The target is a bacterial TOBE domain protein. Its site is formed mainly by β-strands, with contributions from helices and a loop, and the binder is an antibody Fv.

Target sequence: MKLSARNILAGKVTAVETGNVTTHVKIDIGGTVVTASITNEAAADLALKVGDEACAIIKASDVIVGKN

Starting design: VH: QVQLVQSGAEVKKPGASVKVSCKASGYTFTNAFIHWVRQAPGQGLEWMGYIRPATGETKYAQNFQDRVTMTRDTSISTAYMELSRLRSDDTAVYYCARTPINFMGYEEVYWGQGTTVTVSS VL: DIVMSQSPSSLSASVGDRVTITCKSSQSLLLKEVGLNWLAWYQQKPGKSPKLLIYWASILKSGVPDRFSGSGSGTDFTLTISSLQPEDFATYYCQQYFFPLTFGQGTKLEIK

All structures are computed, and each statement about binding rests on a prediction of interface quality, not on a measurement. Numbering is sequential along each chain. Antibody residues are marked VH or VL, and unmarked residues belong to the target.

In the starting model, CDR-H3 runs beside a target strand, with VH I101 and VH F103 forming backbone hydrogen bonds to A10 and I8. CDR-H2 reaches G30 and the charged K12 and E53, while VL covers L3, I8, I57 and the stretch from E53 to C55.

The first variant changes M to A at VH position 104 and scores above the starting design. The methionine lies against L3, R6, N7 and I8, whereas alanine only grazes L3, R6 and I8, and VH F103 loses its contact with C55. Reduced contact does not explain the gain, although a small residue may be easier to accommodate beside the paired strand. The alanine is carried forward.

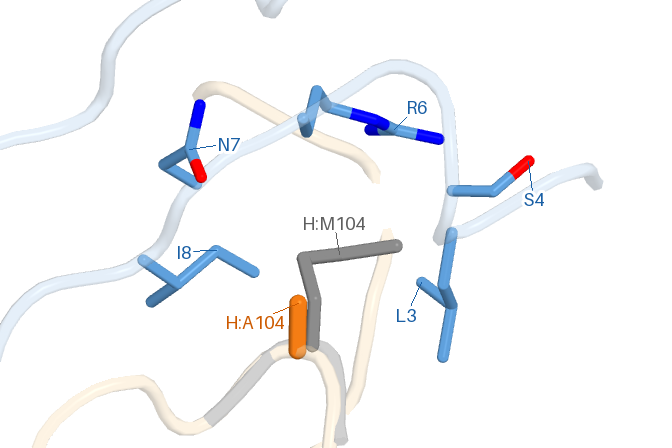
M to A at VH position 104, with the old side chain in gray, the new one in orange and target residues including L3, R6, N7 and I8 in blue. Here and below, any dashes link polar atoms that lie close in one sampled model; the text goes by what most predictions agree on, which may be fewer bonds.

Combining T to I at VH position 55, I to F at VH position 101 and N to F at VH position 102 is predicted to destabilize the complex severely. No reliable binding arrangement emerges, so the new contacts are unknown. Phenylalanine cannot make the side-chain hydrogen bonds of VH N102, which engages N7 and the I8 backbone, and adjacent rings may crowd the strand. No single substitution can be blamed.

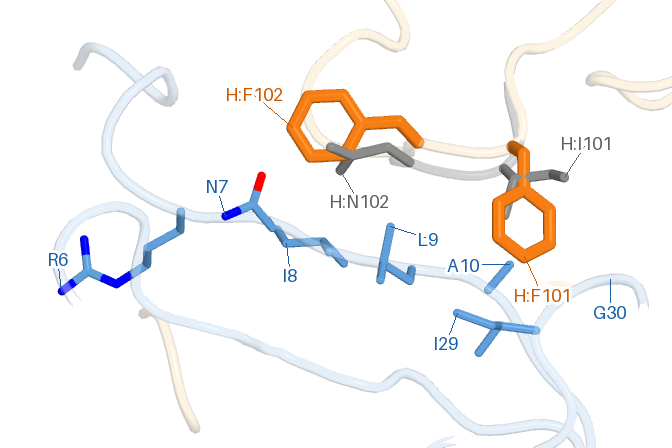
I to F at VH position 101 and N to F at VH position 102, near N7, I8, L9 and A10.

With R to W at VH position 52 and E to D at VH position 57, the next variant ranks level with the best design so far. Tryptophan rests against G11, I29 and G30, which arginine only skims, and VH F103 regains C55. The shorter acid, however, loses the salt bridge to K12 in this model. Gains and losses may cancel, and the pair is set aside.

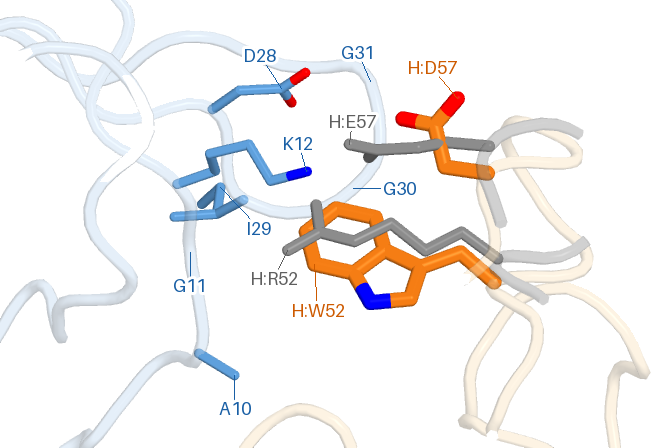
R to W at VH position 52 and E to D at VH position 57, near G11, K12, I29 and G30.

A variant carrying N to W at VH position 102, A to E at VH position 104 and L to A at VL position 36 is expected to be a much weaker binder. It cannot be placed on the target with confidence. Plausible causes are a bulky ring in place of the hydrogen-bonding asparagine, a charge beside the nonpolar L3 and I8, and removal of a leucine that covers L3.

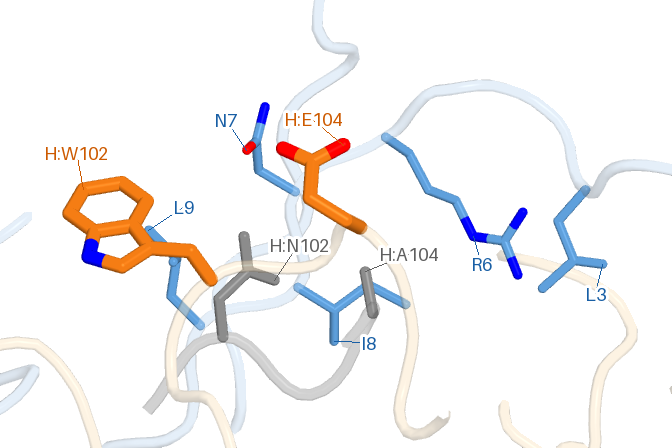
N to W at VH position 102 and A to E at VH position 104, near L3, R6, N7, I8 and L9.

Changing I to V at VH position 101, A to I at VH position 104 and F to Y at VL position 98 leaves the ranking essentially unchanged. Valine preserves the backbone bond to A10 and VH I104 reaches L3, but tyrosine loosens the contact with E53. VH R52 gains contacts with A10 and I29, as does VH F103 with C55, without net benefit. The variant is not adopted.

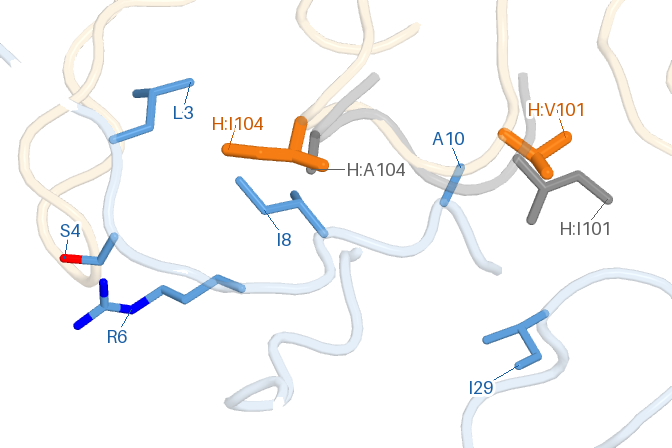
A to I at VH position 104 and I to V at VH position 101, near L3, I8, A10 and I29.

The pairing of E to D at VH position 57 with I to V at VH position 101 ranks higher than the best design so far. Both residues become shorter yet keep their interactions, the K12 salt bridge and the A10 backbone bond respectively. VH R52 also gains a hydrogen bond to the A10 backbone, and VH F103 meets C55 again, suggesting that the loops settle more closely. Both substitutions are retained, with their separate effects unresolved.

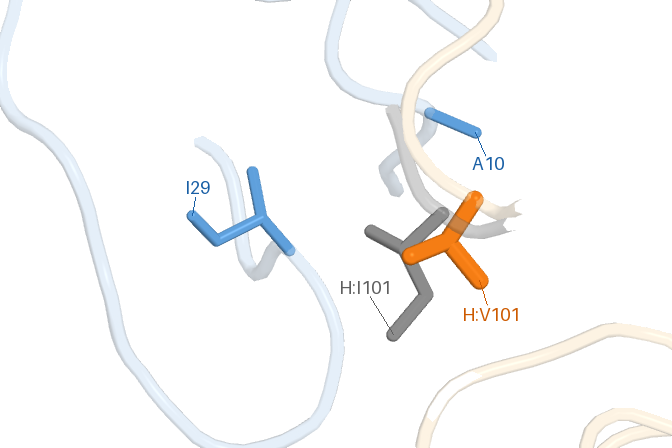
I to V at VH position 101, beside A10 and I29.

Next, R to W at VH position 52, G to N at VL position 35 and F to W at VL position 98 together score about the same as the best design so far. VH W52 trades hydrogen bonds to the A10 and I29 backbones for packing against G11, I29 and G30. VL W98 covers E53, A54 and C55 more fully than phenylalanine, while VL N35 makes no lasting contact. The added packing yields no net gain, and the set is dropped.

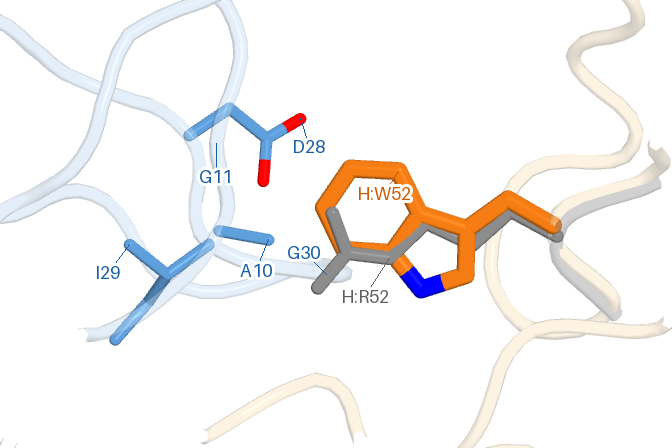
R to W at VH position 52, beside A10, G11, D28, I29 and G30.

Substituting N to S at VL position 37, F to W at VL position 98 and P to T at VL position 100 is predicted to stabilize the complex. Where phenylalanine only brushes E53 and C55, the larger indole lies against A54 and C55. VL F99 gains those same partners, and VL E33 reaches I57. The serine and threonine, like the residues they replace, have no persistent target contact but may reshape their loops. The whole set is carried forward.

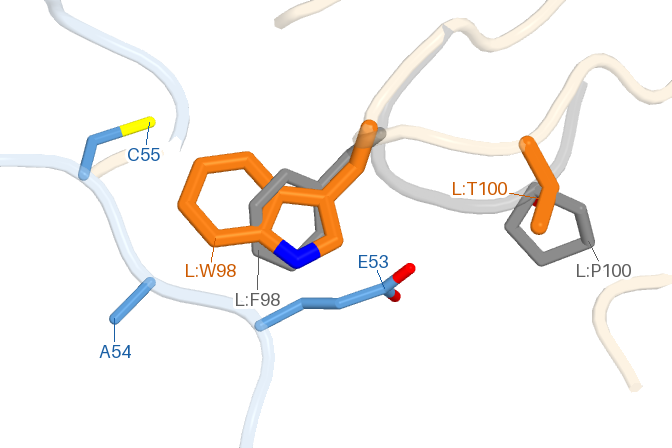
F to W at VL position 98 and P to T at VL position 100, with E53, A54 and C55.

On its own, V to L at VH position 101 scores below the best design so far. The backbone bond to A10 survives, but VH R52 loses its hydrogen bond to I29 and VH T55 leaves G30. Valine and isoleucine both branch at the β-carbon, which favors an extended backbone. Leucine branches farther out and may disturb the neighboring CDR-H2, so valine stays.

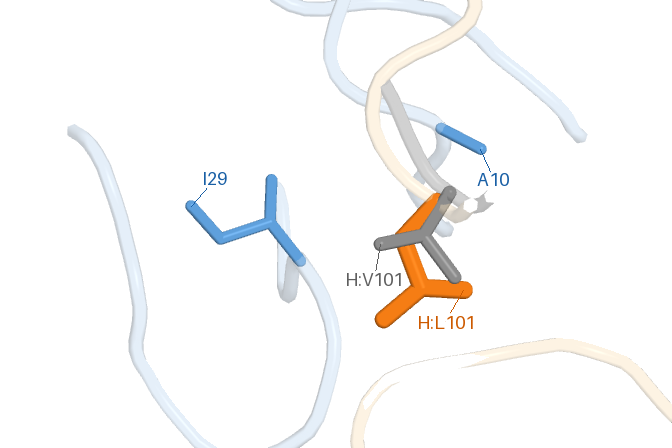
V to L at VH position 101, beside A10 and I29.

A weaker binder is expected from the combination described next only if its parts are taken together, so they are listed as a set: F to S at VH position 29, R to M at VH position 52 and A to G at VH position 104. Methionine gives up the backbone bonds to A10 and I29 and scarcely reaches G30, while glycine lacks the methyl group that meets I8. VH F29 makes no regular target contact but may support CDR-H1. New contacts from VH N31 to I29 and VH V101 to A10 evidently do not compensate.

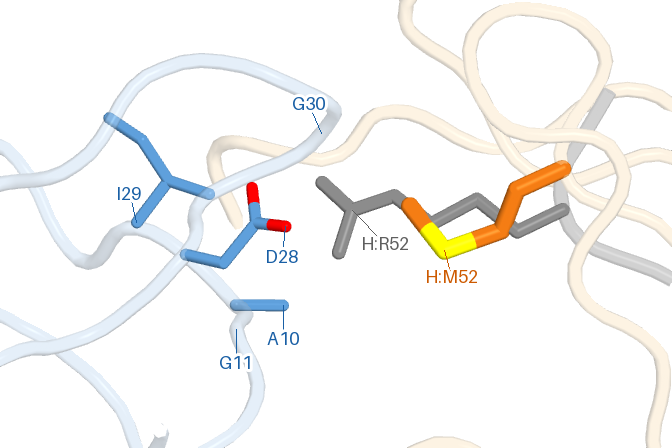
R to M at VH position 52, near A10, G11, I29 and G30.

The variant with E to Y at VL position 33 and F to N at VL position 99 ranks far lower. VL F99 spans A10, G11, E53, A54 and C55, whereas the small, polar asparagine keeps only E53. The K12 salt bridge and the contact of VH T55 with G30 also disappear. Tyrosine exchanges I57 for L46 and a hydrogen bond to D45, which also pairs with VL K32. Loss of the broad aromatic contact is a likely cause, though it is not isolated.

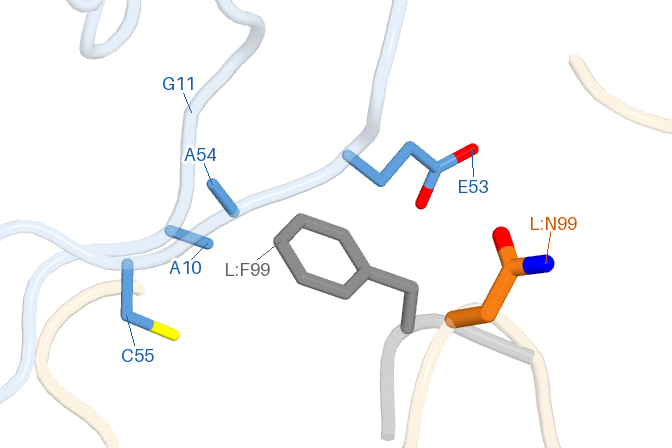
F to N at VL position 99, with A10, G11, E53, A54 and C55.

Introducing Y to F at VH position 50 with F to L at VL position 99 is predicted to destabilize the complex greatly. Removing the tyrosine hydroxyl removes a hydrogen bond to E53, and leucine, like asparagine, contacts only E53. The salt bridges to K12 and E53 are lost, as is the contact of VH F103 with C55. Hydrophobicity alone may be insufficient at VL position 99, although the missing hydroxyl could also contribute.

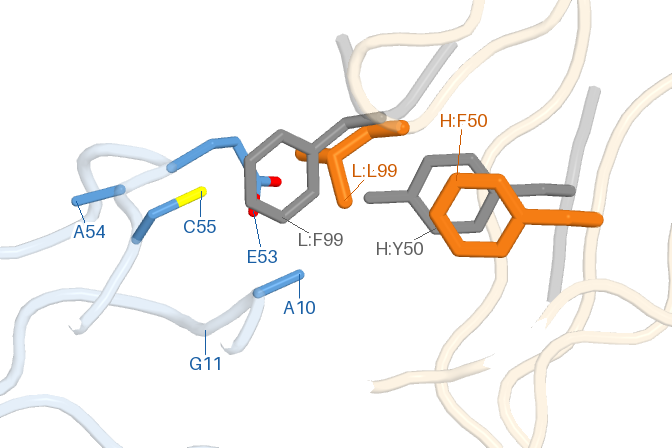
F to L at VL position 99 and Y to F at VH position 50, with A10, G11, E53, A54 and C55.

Together, R to Y at VH position 52 and T to S at VH position 55 score below the best design so far. Tyrosine touches G30 but does not replace the arginine's hydrogen bonds to A10 and I29. Serine, lacking the threonine methyl, no longer rests on G30. The target loop appears less well held, and neither substitution is kept.

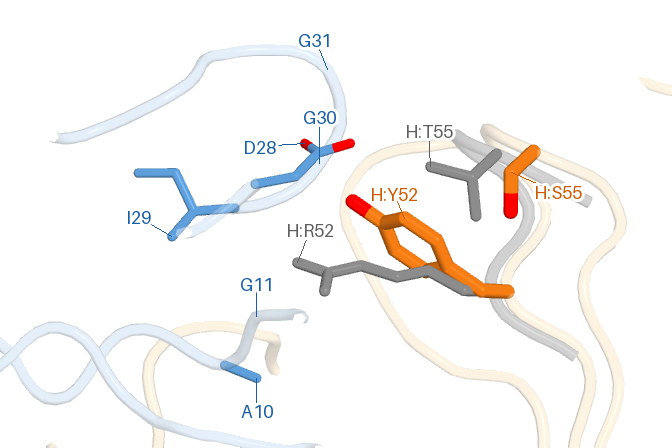
R to Y at VH position 52 and T to S at VH position 55, near A10, I29 and G30.

A variant combining A to G at VH position 32, R to W at VH position 52, G to N at VH position 105 and Y to F at VL position 97 is expected to be a stronger binder. Tryptophan replaces the arginine's hydrogen bonds with a flat surface across A10, G11, I29 and G30, where the glycines allow a close approach. VL W98 gains E53, while VL F99 loses C55. The other substituted residues make no consistent target contact, but earlier variants with VH W52 show no gain, so its surroundings may matter. All four are carried forward.

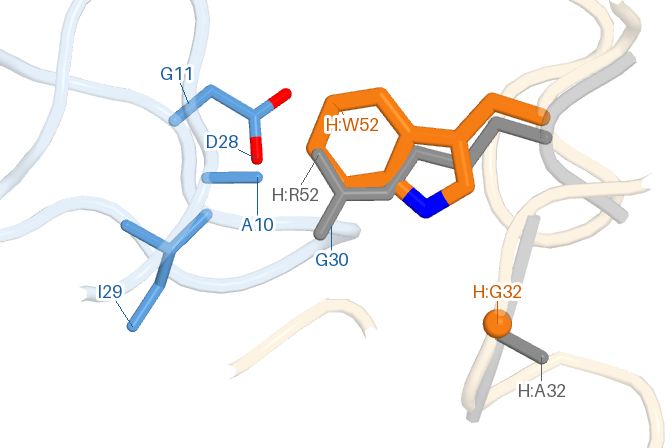
R to W at VH position 52 and A to G at VH position 32, with A10, G11, I29 and G30.

With N to A at VH position 102 and W to L at VL position 56, the design ranks far lower. Alanine loses the hydrogen bonds to N7 and I8, and leucine only grazes L3 where tryptophan covers L3 and I8. VL L31 also withdraws from I8 and I57, while VL W38 shifts from C55 to I8. Both the polar and the nonpolar losses probably contribute.

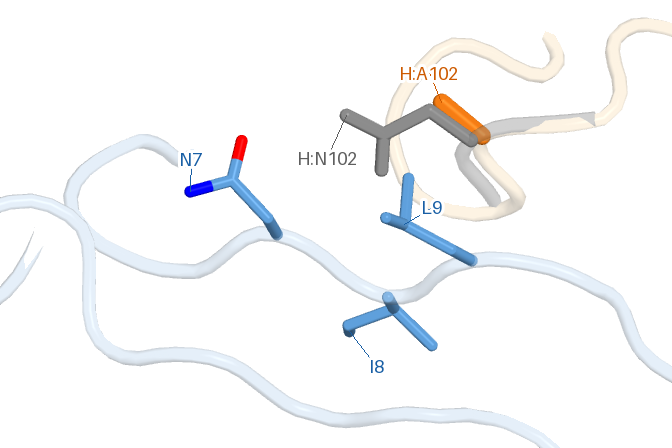
N to A at VH position 102, beside N7, I8 and L9.

The single substitution N to V at VH position 102 scores below the best design so far. Valine still lies against L9, but it loses N7 and the hydrogen bond to the I8 backbone. Because nothing else is changed, this suggests that nonpolar packing cannot replace the asparagine amide.

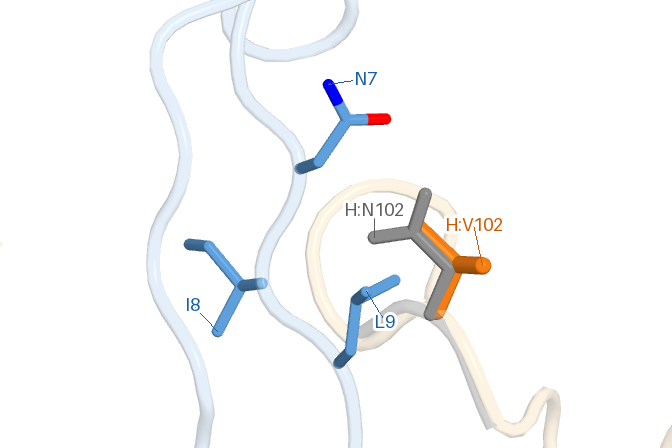
N to V at VH position 102, beside N7, I8 and L9.

The best design overall carries G32, W52, D57, V101, A104 and N105 in VH, and S37, F97, W98 and T100 in VL. It ranks far higher than the starting design, and its interface is predicted with confidence.

Final design: VH: QVQLVQSGAEVKKPGASVKVSCKASGYTFTNGFIHWVRQAPGQGLEWMGYIWPATGDTKYAQNFQDRVTMTRDTSISTAYMELSRLRSDDTAVYYCARTPVNFANYEEVYWGQGTTVTVSS VL: DIVMSQSPSSLSASVGDRVTITCKSSQSLLLKEVGLSWLAWYQQKPGKSPKLLIYWASILKSGVPDRFSGSGSGTDFTLTISSLQPEDFATYYCQQFWFTLTFGQGTKLEIK

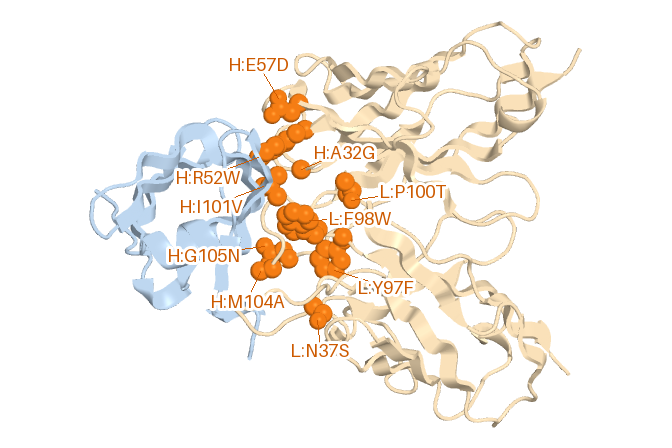
The whole final complex, with the target in pale blue, the binder in pale orange and side chains that differ from the start as orange spheres.

The predictions favor a binder whose CDR-H3 pairs with the target backbone at I8 and A10. That loop does best with β-branched VH V101, the hydrogen-bonding amide of VH N102 and a small VH A104, alongside VH F103, which is never varied. Aromatic surfaces flank it: VH W52 by G11 and G30, VL W98 and VL F99 near E53 and A54, and VL W56 over L3 and I8. Polar partners complete the modelled interface, with VH D57 facing K12 and both VH Y50 and VH K59 facing E53. Single substitutions argue against leucine at VH position 101 and valine at VH position 102. Combined substitutions argue, less directly, against other nonpolar replacements of VH N102, methionine or tyrosine at VH position 52, removal of the VH Y50 hydroxyl, and smaller nonaromatic residues at VL positions 56 and 99.